Minibinder variants against a bacterial nitroreductase domain-containing protein

An arginine stands out from a helix of the target, a bacterial nitroreductase domain-containing protein, offering a binder both a charged tip and a long hydrocarbon stem. The binder is a 63-residue minibinder with two helices. Every structure and binding outcome here is a computational prediction, and none comes from an assay.

Target sequence: MVLREIAERYCSRSFSNKEVPDEIIKDILEAARLAPSWVNTQPWHFIVVKDKRNKALLSQLAHGQPHVEEASAVIVCCGDKSAWEDENFRKTLESRKGITPERVEALLKTRGFNPKLKGEDAIIYRTLEEITYPVAYMTIEAEKNGVGACVIGWIGNELTESVPEVYELVKNTLNLPDNLIVMALLAVGYKKETQEKLEKIRKSFNEIVSWDFFGNKK

Starting binder: SLENAEERLKRAQAFIKFLKKELDDNDHDSDDDRKYNEKLYKEAKKAEKGILKEIKELKKQLQ

In silico complex, binder last:
């Protein structure tokens, strides 16, 4: 019924020392590249980190979570705030079939459409929204390839400010331009043979689904 | 808060410990990689110094 990879994937927190081949990592990132985004803005950049030193640093960004350092690779999932700068956003809008220059300029001036007009918080929230699509796709593709994955969202970035000194080290070490924000890490690696397959705990279907209006159950 | 500063210190110091071990063991791919690790070690030590100063001031305020 639901795709097997969706049903069976879980957050892998223990990895073998077997290296994930680059071709599999590329397949995972191809899934990210094909993810949908609002108005096709694609406000993301991904950095594949295999370097032992950089993984050690990223583990400290993730509050010492050891599976980040132990992973075969860590995919640093960055949101790109420059997607909303007028020049860039205009180019994105202009690429739509049949749109007129007048319509593009009208959209850029519409506060309910252009997050830049609502300020930095709106830019960040919109960018964070968009990064979730490719990250979710990558976890599915990893499972399809027999590779374990864990999304790490508890990180000391600009949003949490929990370890700003470590975040500055990460930005310098990875040579991140100012427009990129690290919004998640994806630790990838082969699962340990001794790792128990974890059952996913989810709210019941009726807790999260209503039909036609809130509270209407089938 | 003091708890916040102590956590920040712990994370910086863990990375400093990693870098110091690699520098002491000379575990690098090249002379340039070693020089980059030395630069990064200095940057991490600067961050540690700033956090330690903050902790010292916070402890004075609790007296």

That arginine is target Arg53. In the starting model, binder Phe15, Phe18, Leu19 and Tyr36 surround it, and binder Asp33 forms a salt bridge with it. Further along the site, binder Arg11 hydrogen-bonds to target Gln60, and binder Arg8 pairs with target Glu165. Each variant is made from the running best, initially this design, and compared with it.

Variant 1. Once L40Q is in the sequence, predicted affinity is lower. Binder Leu40, on helix 2, only grazes target Arg53, Leu169 and Thr173, yet with glutamine there the binder cannot be placed reliably. A polar amide may be a poor match for this partly nonpolar patch. Leucine stays.

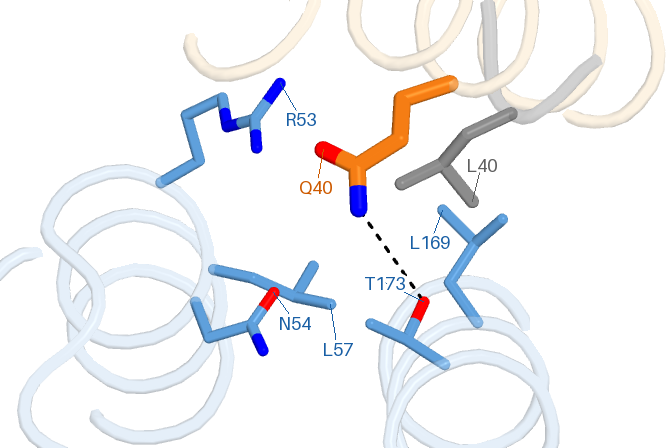
L40Q is shown near target Arg53, Leu169 and Thr173, with the old side chain gray, the new one orange and target residues blue. Only one of the repeated predictions is pictured each time, with dashes for its possible hydrogen bonds; the text goes by what most predictions agree on, which may be fewer bonds.

Variant 2. Introducing N4R into the binder leaves its computed affinity about the same. Asn4, early in binder helix 1, brushes target Ser162, while the arginine brushes target Glu161 instead. The opposite charges form no salt bridge, which suggests a peripheral position. The mutation is not kept.

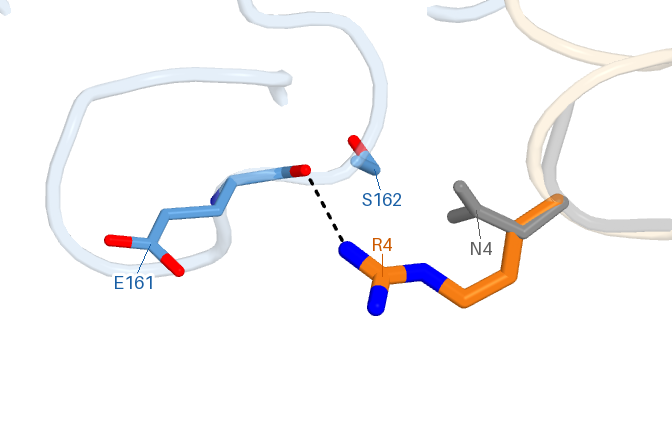
N4R is shown beside target Glu161 and Ser162.

Variant 3. Predicted affinity for the A14Q, F18Y and E22W variant goes down. On binder helix 1, Ala14 rests against target Gln60, Phe18 covers target Lys52, Arg53 and Ala56, and Glu22 lightly touches target Lys52 and Arg53. All three replacements add bulk, so crowding is plausible, but there is no dependable bound model and no single mutation can be blamed. The start remains the running best.

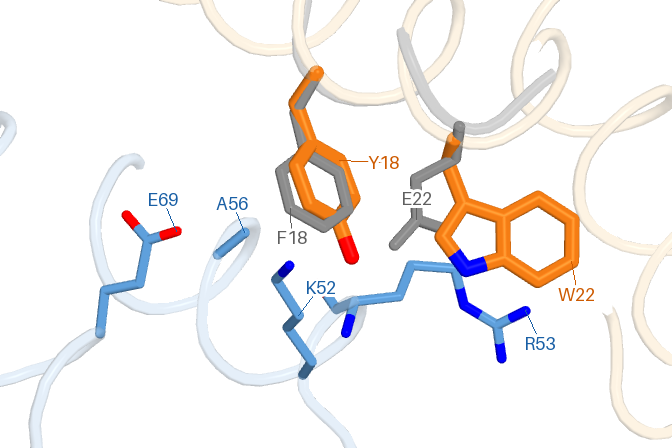
F18Y and E22W are overlaid on the earlier pose near target Lys52, Arg53, Ala56 and Glu69.

Variant 4. With R11K in the sequence, affinity is expected to be lower. Binder Arg11, on helix 1, hydrogen-bonds to target Gln60 and lies against target His63 and Val163. Lysine keeps the charge, but the variant's placement is uncertain. The flat, branched guanidinium group probably supplies something that charge alone does not, and arginine is retained.

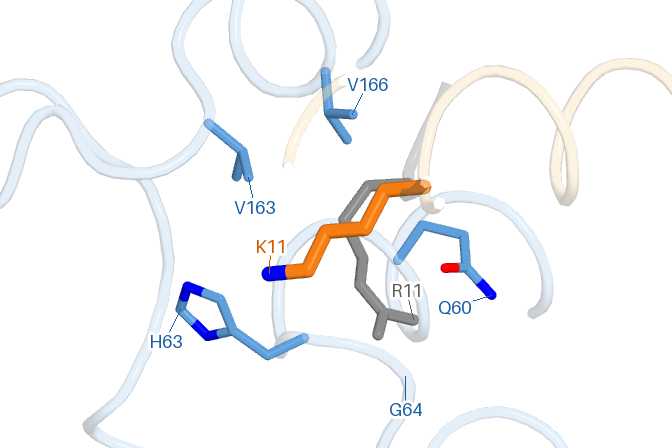
R11K is overlaid on the earlier pose among target Gln60, His63 and Val163.

Variant 5. Introducing E7Y greatly increases the binder's predicted affinity. Glu7, on binder helix 1, hardly reaches target His63, whereas tyrosine hydrogen-bonds to it and sets its ring against both His63 and target Val163. An aromatic ring with a polar tip seems well suited to this mixed surface. Elsewhere, binder Phe18 gains contact with target Glu69, binder Glu22 settles against target Lys52, and a backbone hydrogen bond links binder Asp33 with target Arg53, while binder Ala47 leaves target Glu165. This variant becomes the running best.

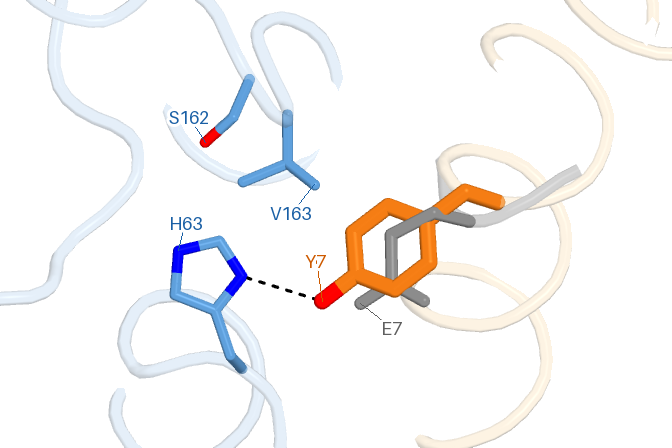
E7Y is shown with target His63, Ser162 and Val163.

Variant 6. Predicted affinity for the F15Y variant goes down sharply. In the running best, Phe15 of binder helix 1 sits on the nonpolar target residues Ala56 and Leu57. Tyrosine gives no trustworthy bound arrangement, so its added hydroxyl may be hard to accommodate in this particular sequence. The mutation is set aside.

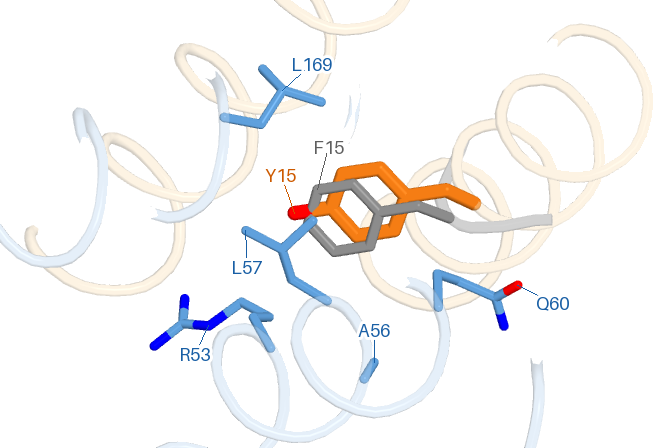
F15Y is superimposed on the earlier pose near target Ala56, Leu57 and Leu169.

Variant 7. Once Y7E, F15Y and F18Y are all in helix 1, modelled affinity is lower. Binder position 7 loses its hydrogen bond to target His63 and its contact with Val163. Binder Tyr15 keeps target Leu57 but not Ala56, and binder Tyr18 keeps target Lys52, Arg53 and Ala56 but not Glu69. Among other shifts, binder Glu22 moves from target Lys52 to a salt bridge with Arg53, and binder Tyr36 loses a hydrogen bond to target Asn54. Undoing E7Y plausibly contributes, though the effects are not separated. The running best is unchanged.

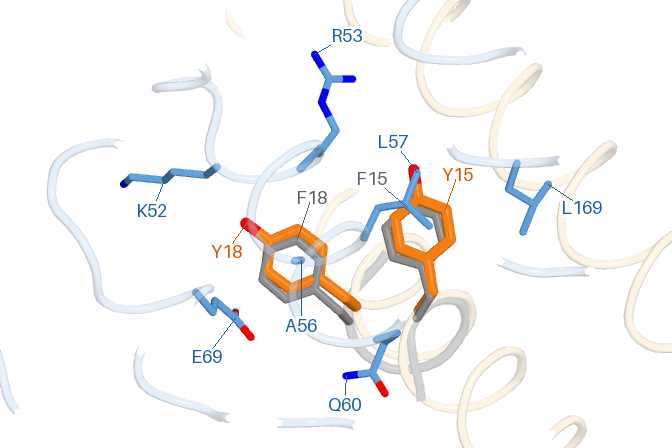
F18Y and F15Y are shown with target Lys52, Arg53, Ala56, Leu57 and Glu69.

Variant 8. Introducing F15W into the binder greatly decreases its computed affinity. Phenylalanine fits against target Ala56 and Leu57, but the tryptophan variant finds no well-defined position on the target. The larger indole ring may not fit the same space. Phenylalanine is kept.

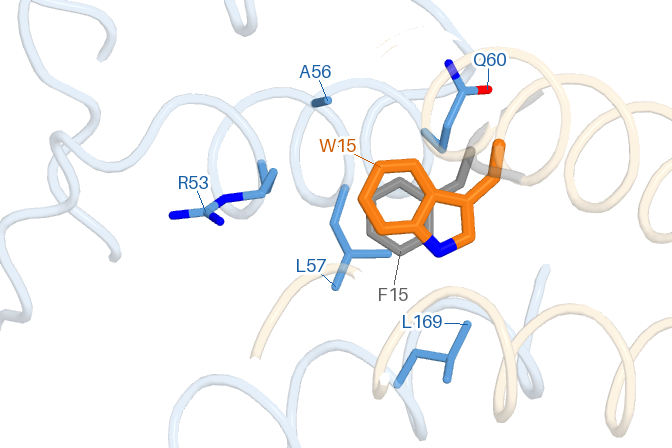
F15W is laid onto the earlier pose beside target Ala56, Leu57 and Gln60.

Variant 9. Predicted affinity for the F18E variant falls steeply. Binder Phe18 spans target Lys52, Arg53, Ala56 and Glu69. Glutamate could in principle pair with the lysine or arginine, but no reliable complex emerges. The likely reading is that this patch favors a ring across its hydrocarbon stems, and target Glu69 may also repel an acid. The mutation is dropped.

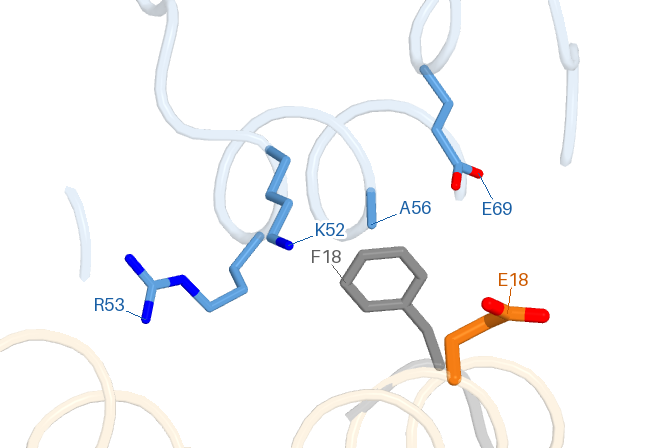
F18E is laid onto the earlier pose among target Lys52, Arg53, Ala56 and Glu69.

Variant 10. With F15M in place, affinity is predicted to be much lower. Methionine is hydrophobic, like the ring it replaces against target Ala56 and Leu57, yet the binding geometry becomes uncertain. Hydrophobicity alone appears insufficient here, and a flat, rigid shape may matter too. The running best stands.

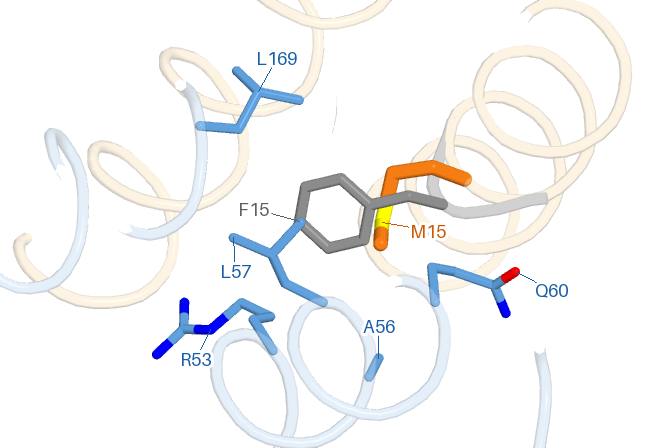
F15M is overlaid on the earlier pose near target Ala56, Leu57 and Leu169.

Variant 11. Introducing F18D, Y36K and E57K greatly decreases modelled affinity. The binder gives up the Phe18 ring and also Tyr36 on helix 2, which leans on target Arg53 and hydrogen-bonds to target Asn54. Binder Glu57, later in that helix, has no lasting target contact. Stripping rings from around target Arg53 and putting a lysine near it could explain the loss, but the variant has no credible pose in which to check this. None of the mutations is kept.

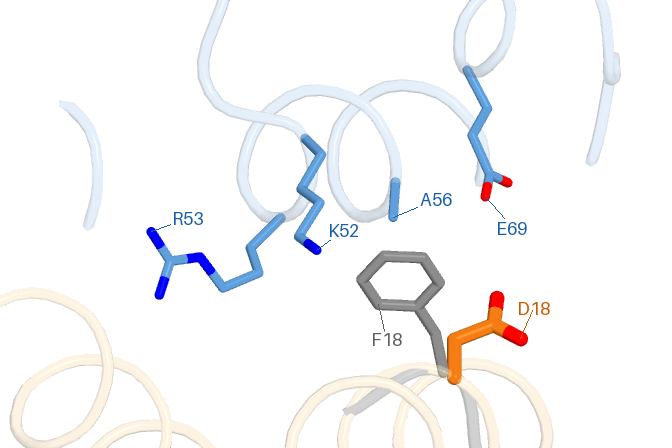
F18D is superimposed on the earlier pose with target Lys52, Arg53, Ala56 and Glu69.

Variant 12. Predicted affinity for the F15S, D33E and Y36F variant goes far down. Serine removes the ring facing target Ala56 and Leu57, glutamate lengthens the helix 2 acid that pairs with target Arg53, and phenylalanine lacks a hydroxyl to offer target Asn54. The new contacts cannot be read with confidence. Earlier results make F15S a suspect, although it is not isolated. The E7Y design remains the running best.

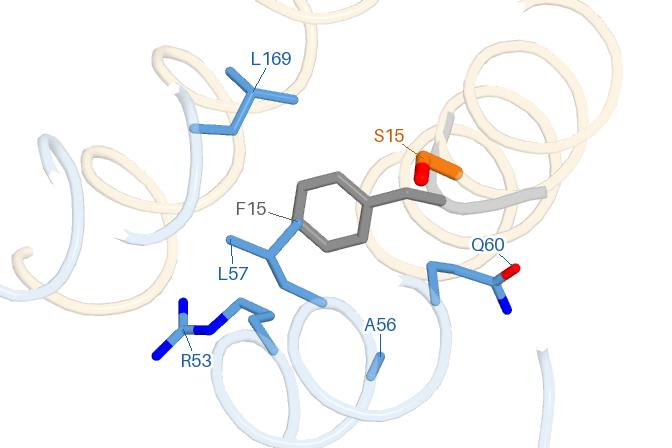
F15S is overlaid on the earlier pose beside target Arg53, Ala56 and Leu57.

Variant 13. Once N37T is in the sequence, predicted affinity is much higher. Asn37, on binder helix 2, simply rests against target Arg53. Threonine keeps that contact and adds a hydrogen bond, probably because its compact, branched side chain holds a hydroxyl within reach of the arginine. N37T joins E7Y in the running best.

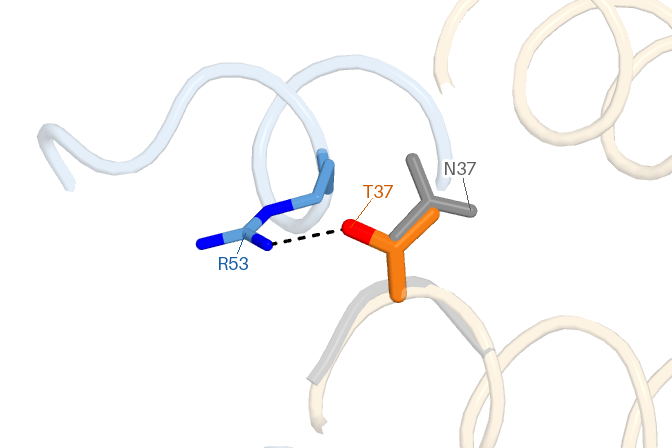
N37T is shown next to target Arg53.

Variant 14. Introducing R11V into the binder decreases its expected affinity. Binder Arg11 now hydrogen-bonds to target Gln60 and to the backbone of target His63. Valine touches target Gln60 and Val163 but loses the hydrogen bonds and the His63 contact. Together with R11K, this suggests that both the reach and the bonding geometry of arginine matter. Arginine stays.

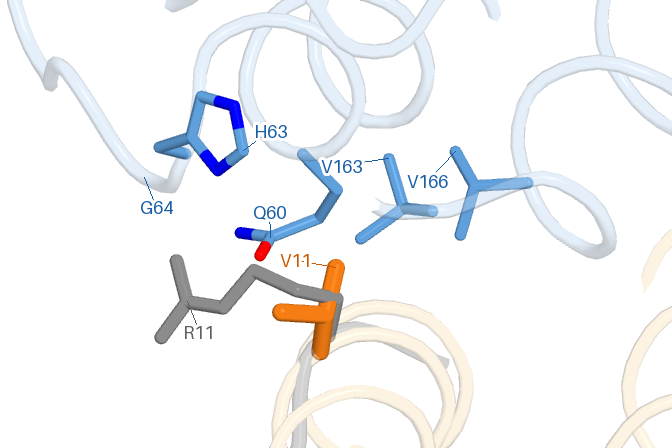
R11V is shown among target Gln60, His63 and Val163.

Variant 15. Predicted affinity for the R8K variant goes down. Arg8, on binder helix 1, lies along target Val163 and Pro164 and forms a salt bridge with target Glu165. Lysine preserves all of this and also presses against Glu165, so the contacts do not explain the result. The mutation is not carried forward.

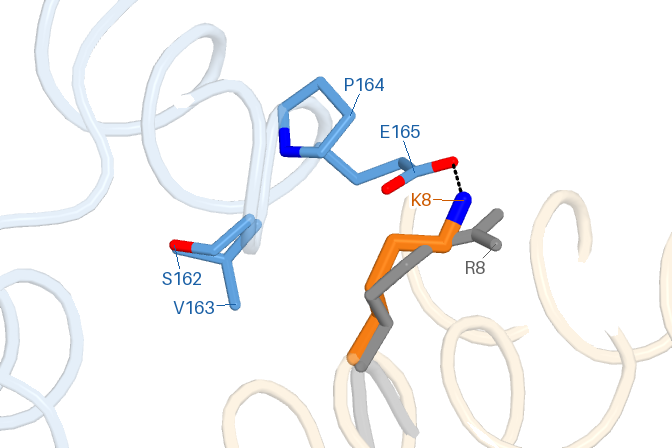
R8K is shown with target Val163, Pro164 and Glu165.

Variant 16. With E6K, A12V and F15Y in helix 1, computed affinity is higher. Binder position 6 makes no steady target contact before or after. Binder Ala12 skims target Val166, and valine skims target Glu165 as well. Binder Tyr15 holds target Ala56 and Leu57 and extends to Leu169. Since F15Y alone is strongly unfavorable in variant 6, its effect may depend on the accompanying mutations or on binder Thr37. No single mutation can take the credit, and all three are kept.

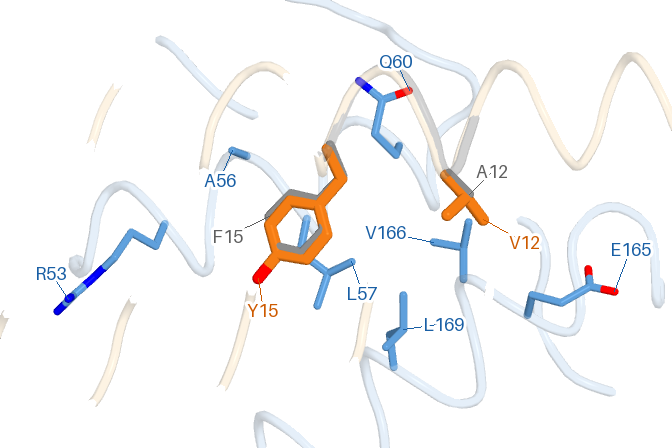
F15Y and A12V are shown with target Ala56, Leu57, Glu165, Val166 and Leu169.

Variant 16 is the best design overall. It carries E6K, E7Y, A12V, F15Y and N37T, has a confidently modelled interface, and is predicted to bind far better than the start.

Final binder: SLENAKYRLKRVQAYIKFLKKELDDNDHDSDDDRKYTEKLYKEAKKAEKGILKEIKELKKQLQ

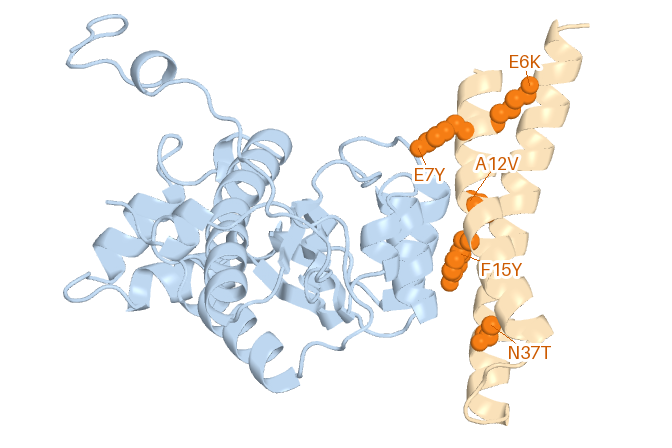
The whole final complex is shown with the target pale blue, the binder pale orange and side chains that differ from the start as orange spheres.

The predictions favor a binder that surrounds target Arg53 with both nonpolar and polar partners. Binder Phe18, Leu19, Tyr36 and Leu40 supply the packing, Asp33 the salt bridge and Thr37 a hydrogen bond. Nearby, binder Glu22 and Asp27 pair with target Lys52 in the final model, though neither is tested alone. Around target His63 and Val163, the favored binder residues are tyrosine at position 7, for its ring and hydroxyl, and arginines at 8 and 11. Between these regions, target Ala56 and Leu57 are best served by a six-membered aromatic ring at binder position 15: phenylalanine, or tyrosine in the context of the final sequence.

On the binder, the predictions argue against an acid at position 18, tryptophan or methionine at 15, glutamine at 40, valine at 11, and lysine in place of Arg8 or Arg11. At these positions, matching charge or hydrophobicity appears insufficient unless the side chain's shape also suits the target.